Designing a nanobody against a DUF6129 domain-containing protein

A cysteine in a loop, right beside a histidine, marks our site on the DUF6129 domain-containing protein from a Rhodocyclaceae bacterium. The site also takes in strands, other loops and acidic helical residues.

Here is the target: MIAIDLARALARRFAGAADGPSCLAAFRAEYPLLRFYGCSEDDIPPRLSPWVAVEGVAVYLVDASAHCLSLTGDPESACGLVFAIEAGD

Here is the starting nanobody: EVQLVESGGGVVQPGGSLRLSCAASGFTLRKALMYWYRQAAGIERELIASIFLNVLIGYADSVKGRFTISRDNSENTMYLQMNSLRAEDTGLYYCVKNDDPFSPDRDNEANLHWGQGTLVTVSS

Backbone model:
Amino acid sequence: MIAIDLARALARRFAGAADGPSCLAAFRAEYPLLRFYGCSEDDIPPRLSPWVAVEGVAVYLVDASAHCLSLTGDPESACGLVFAIEAGD
Amino acid sequence: EVQLVESGGGVVQPGGSLRLSCAASGFTLRKALMYWYRQAAGIERELIASIFLNVLIGYADSVKGRFTISRDNSENTMYLQMNSLRAEDTGLYYCVKNDDPFSPDRDNEANLHWGQGTLVTVSS
Repeated sequence: MIAIDLARALARRFAGAADGPSCLAAFRAEYPLLRFYGCSEDDIPPRLSPWVAVEGVAVYLVDASAHCLSLTGDPESACGLVFAIEAGD
Repeated sequence: EVQLVESGGGVVQPGGSLRLSCAASGFTLRKALMYWYRQAAGIERELIASIFLNVLIGYADSVKGRFTISRDNSENTMYLQMNSLRAEDTGLYYCVKNDDPFSPDRDNEANLHWGQGTLVTVSS
């Protein structure tokens, strides 16, 4: 189960990070049972709403079932987070 | 008008390698939840690899470490690199699109688009 306040805090750190991959590595060290990913918001299908959005970072929940990694709306079954960065306008 | 065309299948010796391709049209591959399935004679279809967002990648235990899924978004093409092939890898390999990548239901056939398949035969 992932708490929404944790997701917001991590999104703020990600938004302020100079280097996305290093930030994700720090998250993995702090929360070794969770998975963390980064992508461009342009990669997200248009009908999907983020679980939370903070400072230009949209956060999505990851589900890992039956060898398939996908997105979910259920924080209780989620195993990780995707941080999607808005493309610069 | 989703179309998926697999290629690259063939006959190979155990321990050999093949690279399968799936040329996609009618949608943007970059945004799609895509699978590779396989089916040996007399056996149910098996999900062996999945890719979404280029970073969400999964493999069945039977192929992990030997197979690699990837895609080239500029060519709208998905790939499966198969190394260290074994006789039990023989079968028909399918490229599959799931229309609903949010809490997907793989049993909902209306959401799945299948290619015609490409045959892989591993024989000594």

Numbering runs sequentially along each chain, without an antibody scheme. Every structure and change in binding is computed, and none has been measured. At the start, the binder's CDR1 lies against target D42, D43 and P45, CDR2 covers a patch around target Y37 and V82, and CDR3 runs beside target L71.

1. We begin in CDR3 with P101->V/P104->E. P101 only grazes target S70 and L71, and P104 has no lasting contact. For this variant, the predicted strength of binding grows, and it becomes the running best. V101 meets target L48 and forms a backbone hydrogen bond with L71, while E104 hydrogen-bonds to target T72 and the G73 backbone. Replacing proline frees a backbone NH, which may help, but either substitution could supply the gain.

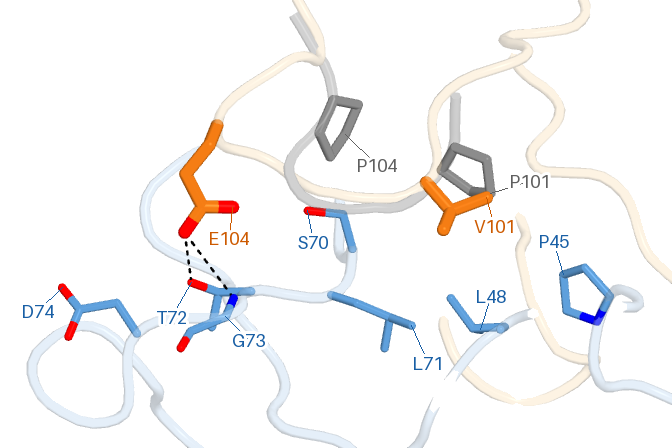
P101->V/P104->E near target L48, L71, T72 and G73, with old side chains gray, new ones orange and target residues blue. Each close-up shows one of several predicted models, with close polar atoms joined by dashes; only those that persist from model to model count as bonds in the text.

2. In CDR2 we try L56->I/I57->P. L56 rests against target Y37, V62, L69 and V82, while I57 brushes L69. Against the running best, the prediction comes out far worse. No reliable bound arrangement emerges. Altered branching or a proline-constrained backbone could be responsible.

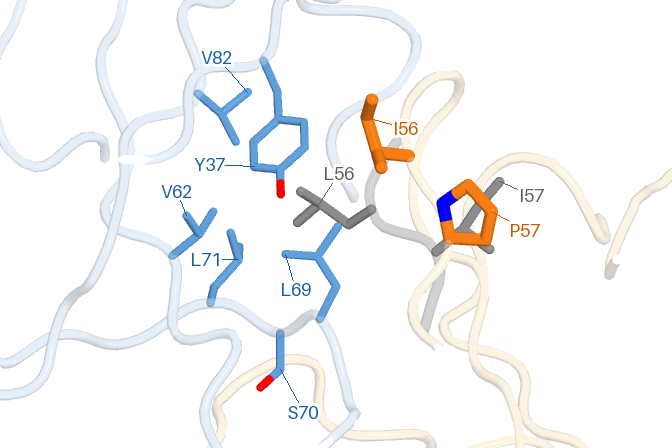
L56->I/I57->P with target Y37, V62, L69 and V82.

3. Now consider L53->N/L56->I, pairing that isoleucine with a change to L53, which touches target C39, D43, I44 and V82. The result is predicted to be a much looser binder than the running best. It cannot be placed with confidence. Asparagine may be too polar here, though the substitutions cannot be separated.

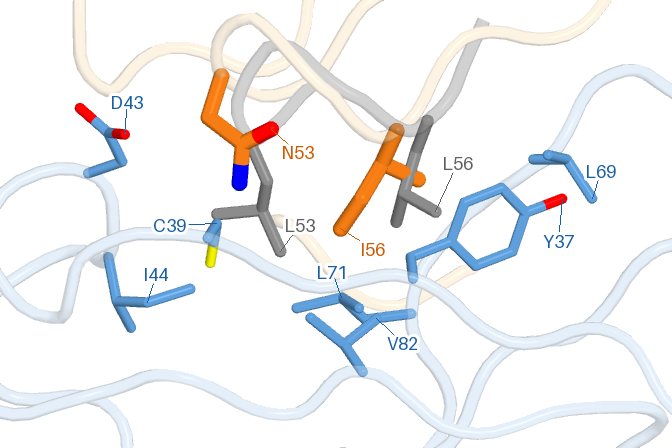
L53->N/L56->I with target Y37, C39, I44 and V82.

4. L53->P changes only the leucine lying against target C39, D43, I44 and V82. This variant's modelled binding falls far below the running best. Its contacts are uncertain, but proline plausibly both shortens the hydrophobic reach and distorts CDR2.

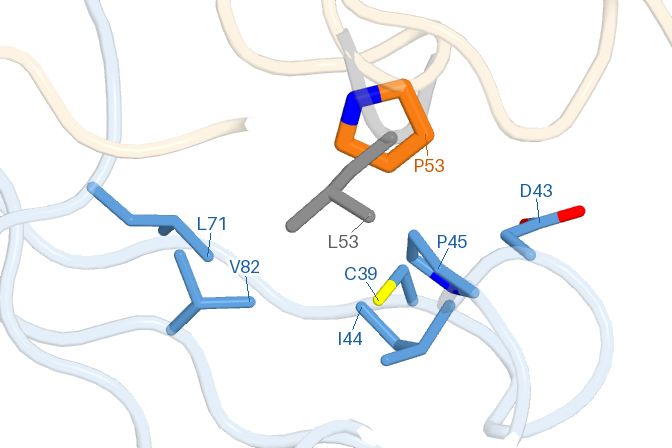
L53->P with target C39, D43, I44 and V82.

5. L53->R puts a positive charge where leucine meets the same patch, including acidic target D43. The variant shows greatly reduced predicted binding. No dependable complex appears. Presumably any attraction to D43 fails to repay the cost of bringing a charge against target I44 and V82.

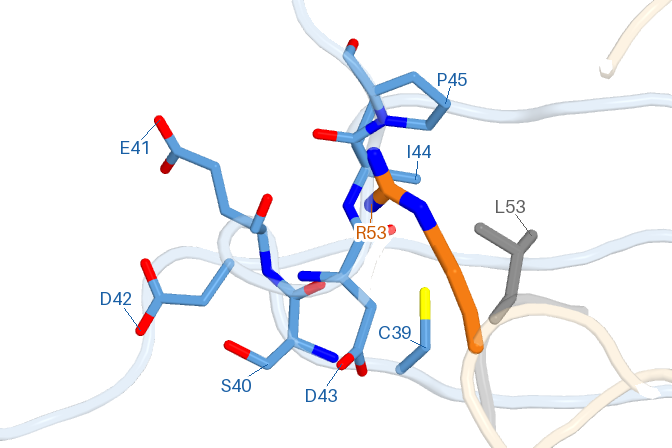
L53->R, laid onto the earlier design's pose, with target C39, D42, D43 and I44.

6. V55->Q/L56->F changes neighbours that both touch target Y37, with L56 also reaching V62, L69 and V82. Introduced into this binder, the pair is a large predicted setback. The binding geometry is unresolved. Glutamine may be too polar, or phenylalanine too bulky.

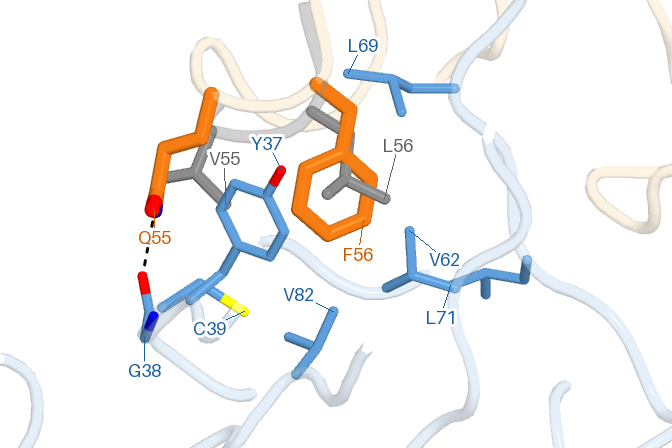
V55->Q/L56->F with target Y37, V62, L69 and V82.

7. K31->H/S103->A spans CDR1 and CDR3. K31 touches target I44 and P45 and hydrogen-bonds to the I44 backbone, while S103 hydrogen-bonds to target D63 and the L71 backbone. Computed binding strengthens, and we carry both substitutions forward. H31 bonds to the backbone of target D42 and lies along D43, I44, P45 and P46. A103 keeps the backbone bond and still touches target D63, without hydrogen-bonding to it, and binder L53 loses contact with target D43. The ring's broader fit may explain the gain, but alanine could contribute.

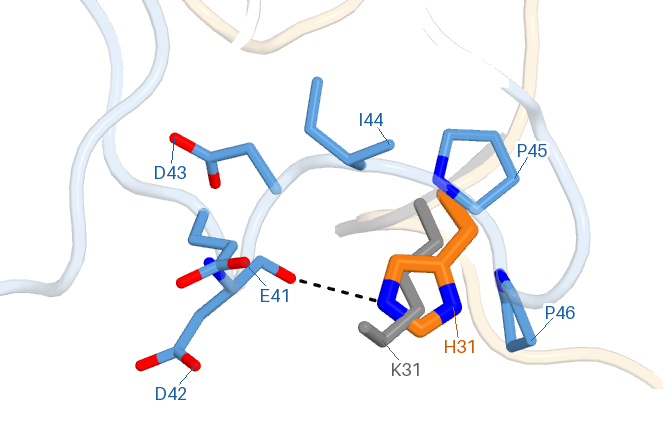
K31->H with target D42, D43, I44, P45 and P46.

8. R30->E/L56->A reverses the CDR1 charge that pairs with target D43 and trims the leucine against target Y37, V62, L69 and V82. Compared with the running best, the computed verdict is far worse. No trustworthy placement is found. Charge repulsion and lost hydrophobic contact are both plausible causes.

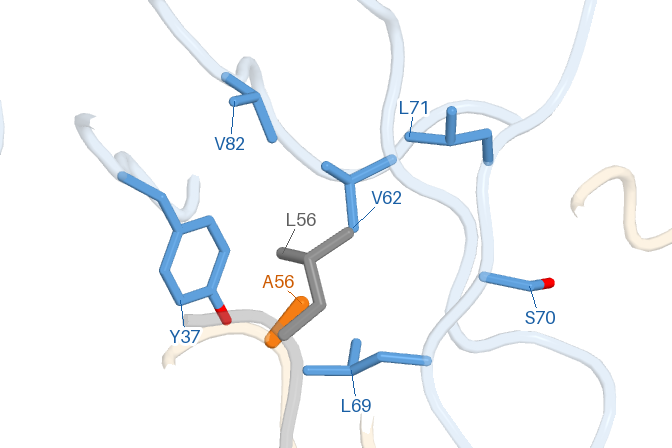
L56->A with target Y37, V62, L69 and V82.

9. G58->L adds a side chain in CDR2, where glycine hardly reaches target H67 and L69. The resulting binder is expected to hold the target more tightly than the running best, and takes its place. L58 lies against target H67, C68 and L69, and binder V55 gains contact with target C39. Leucine probably fills unused space beside the cysteine loop.

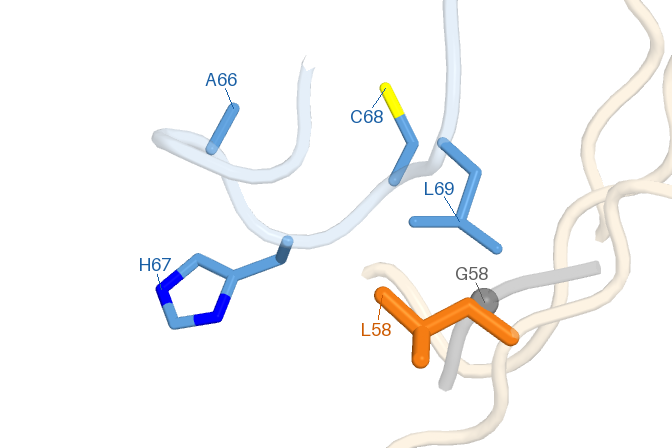
G58->L with target A66, H67, C68 and L69.

10. V101->Y/F102->L moves an aromatic ring along CDR3. V101 shares a backbone bond with target L71, and F102 touches target L48, L71 and T72. Predicted binding roughly parallels the running best, which we keep. Y101 retains the bond and adds target P45 and L48, while L102 gives up T72. Elsewhere, binder L53 reaches target L71, and E104 bonds to the target D74 backbone. Gains and losses may cancel.

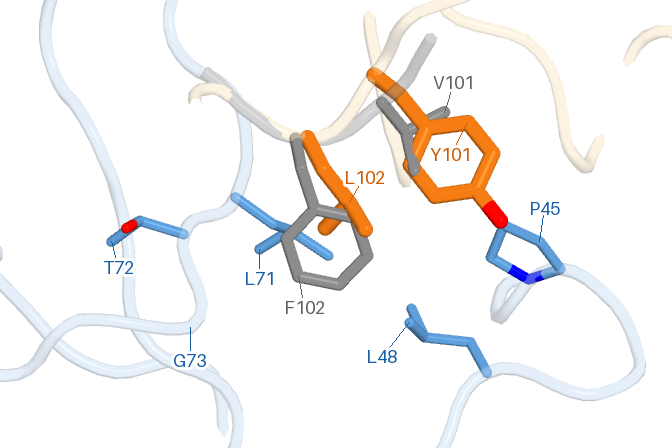
V101->Y/F102->L with target P45, L48, L71 and T72.

11. Here L56->I stands alone, at the position touching target Y37, V62, L69 and V82. The variant shows sharply reduced modelled binding. Isoleucine reaches the same residues, and binder L58 loses target C68, which hardly explains so large a drop. Branching next to the backbone may spoil the fit. This substitution could also account for the earlier paired designs containing it.

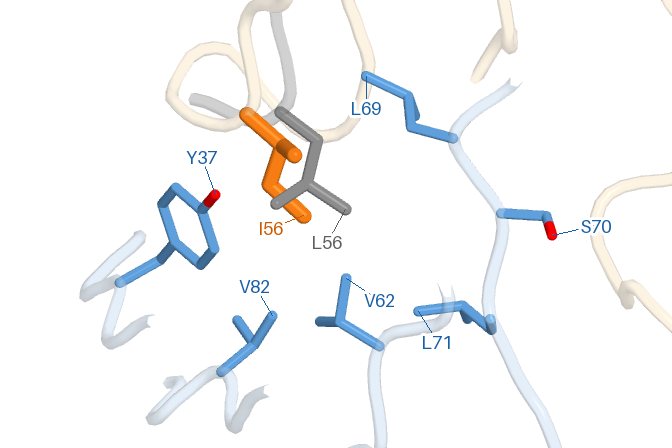
L56->I with target Y37, V62, L69 and V82.

12. Take H31->Y/R106->P. H31 bonds to the target D42 backbone and lines D43 through P46, while R106 in CDR3 forms a salt bridge with target D63 and touches A66. Together, the substitutions are a predicted setback. Y31 keeps the packing without the hydrogen bond, P106 retains only A66, and binder E104 loses its hold on target T72 and G73. Any of these lost polar interactions could matter.

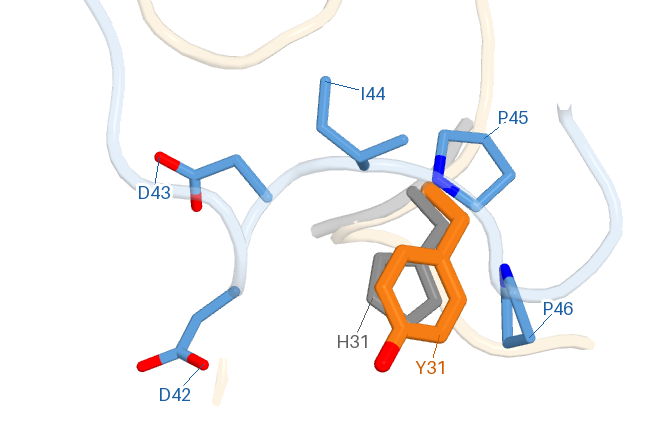
H31->Y with target D42, D43, I44, P45 and P46.

13. R106->P by itself replaces the arginine that meets target D63 and A66. For this variant, predicted binding strength shrinks. Contact with A66 survives, but the salt bridge disappears, as do the links from binder E104 to target T72 and G73. Proline apparently reshapes the loop as well as removing a useful charge. The previous loss therefore need not be blamed on tyrosine.

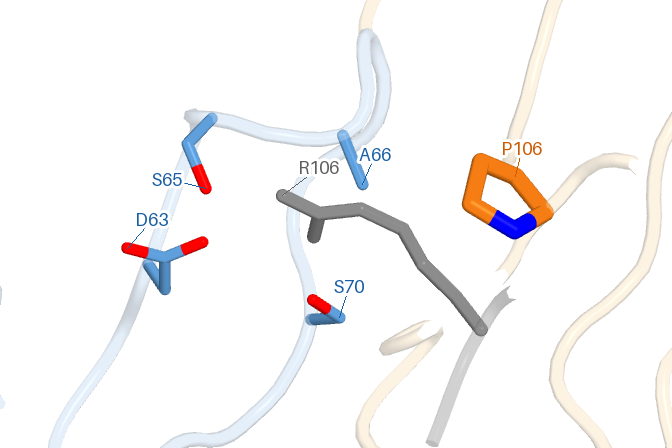
R106->P with target D63, S65, A66 and S70.

14. S50->L/L53->F enlarges CDR2 residues that touch target C68 (S50) and target I44 and V82 (L53). Set against the running best, predicted binding is far worse. L50 meets target L69 instead, and F53 spreads over target C39, I44, P45, L48, Y60, L71 and V82. Meanwhile, binder Y35 and L47 lose target C68 and H67, respectively. The added bulk may lever the binder off the cysteine loop, so more contact need not mean a better fit.

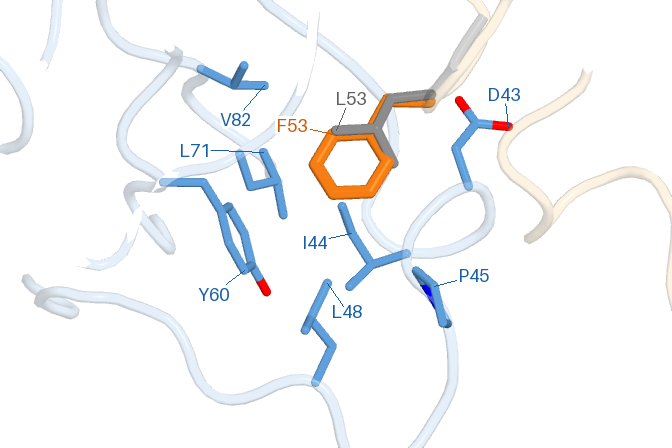
L53->F with target I44, P45, L48, Y60, L71 and V82.

15. L53->H/L56->N puts polar groups where L53 meets target I44 and V82, and L56 meets target Y37, V62, L69 and V82. This binder is computed to be much looser than the running best. It finds no convincing position, probably because polar side chains suit this hydrophobic patch poorly.

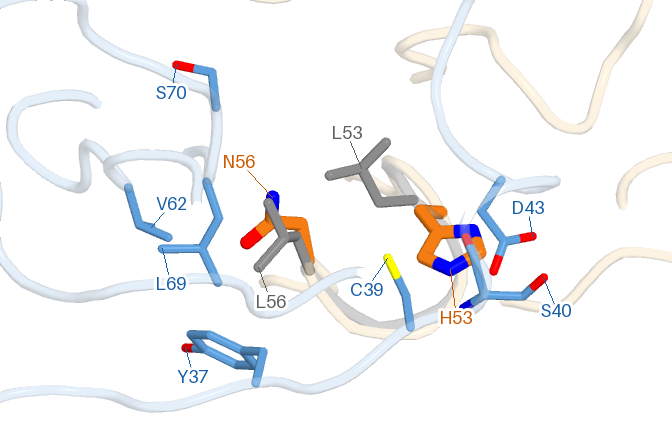
L53->H/L56->N, laid onto the earlier design's pose, with target Y37, C39, D43, V62 and L69.

16. V55->I/V101->P alters the valine against target Y37, G38 and C39, and the valine whose backbone bonds to target L71. The variant's predicted binding greatly underperforms the running best. I55 keeps target Y37 but trades G38 and C39 for V82, and P101 still makes a backbone bond with L71. These contacts leave the size of the loss unexplained, though a stiffer CDR3 or a displaced CDR2 might contribute.

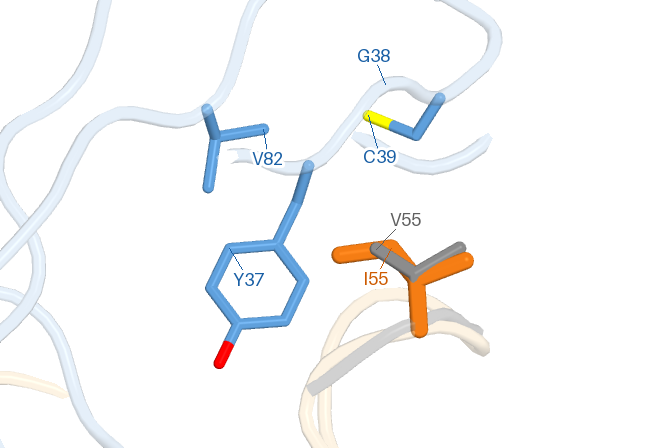
V55->I with target Y37, G38, C39 and V82.

The best overall is design 9, carrying K31->H/G58->L/P101->V/S103->A/P104->E. It is predicted to bind far better than the start, with a confidently modelled interface.

Here is its sequence: EVQLVESGGGVVQPGGSLRLSCAASGFTLRHALMYWYRQAAGIERELIASIFLNVLILYADSVKGRFTISRDNSENTMYLQMNSLRAEDTGLYYCVKNDDVFAEDRDNEANLHWGQGTLVTVSS

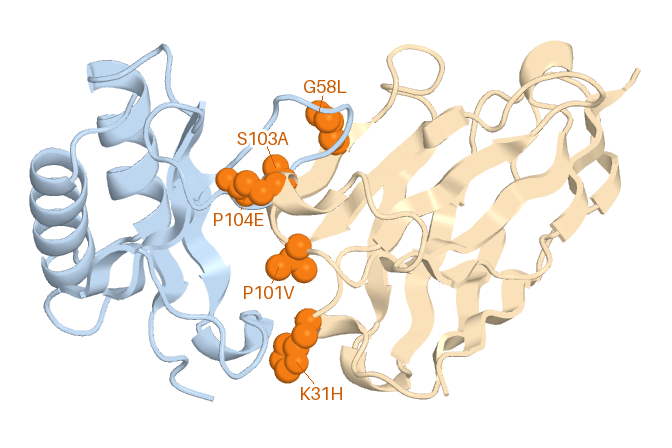
The whole final complex, with the target pale blue, the binder pale orange and side chains that differ from the start as orange spheres.

So what does this target want? The predictions favor leucines at binder positions 53 and 56, against the hydrophobic patch around target V82, and another at 58, against the cysteine loop. Around that core, they favor arginine at 106 facing target D63, and the best design also pairs R30 and framework R71 with target D43. They favor H31 with A103, and V101 with E104, although these gains are seen only in pairs. Those residues hydrogen-bond to the target at D42 and along L71 to G73.

The predictions argue against proline or arginine at 53, isoleucine at 56 and proline at 106. Combined substitutions also warn against polar or bulkier replacements for L53 and L56. In this core, shape appears to matter as much as hydrophobicity.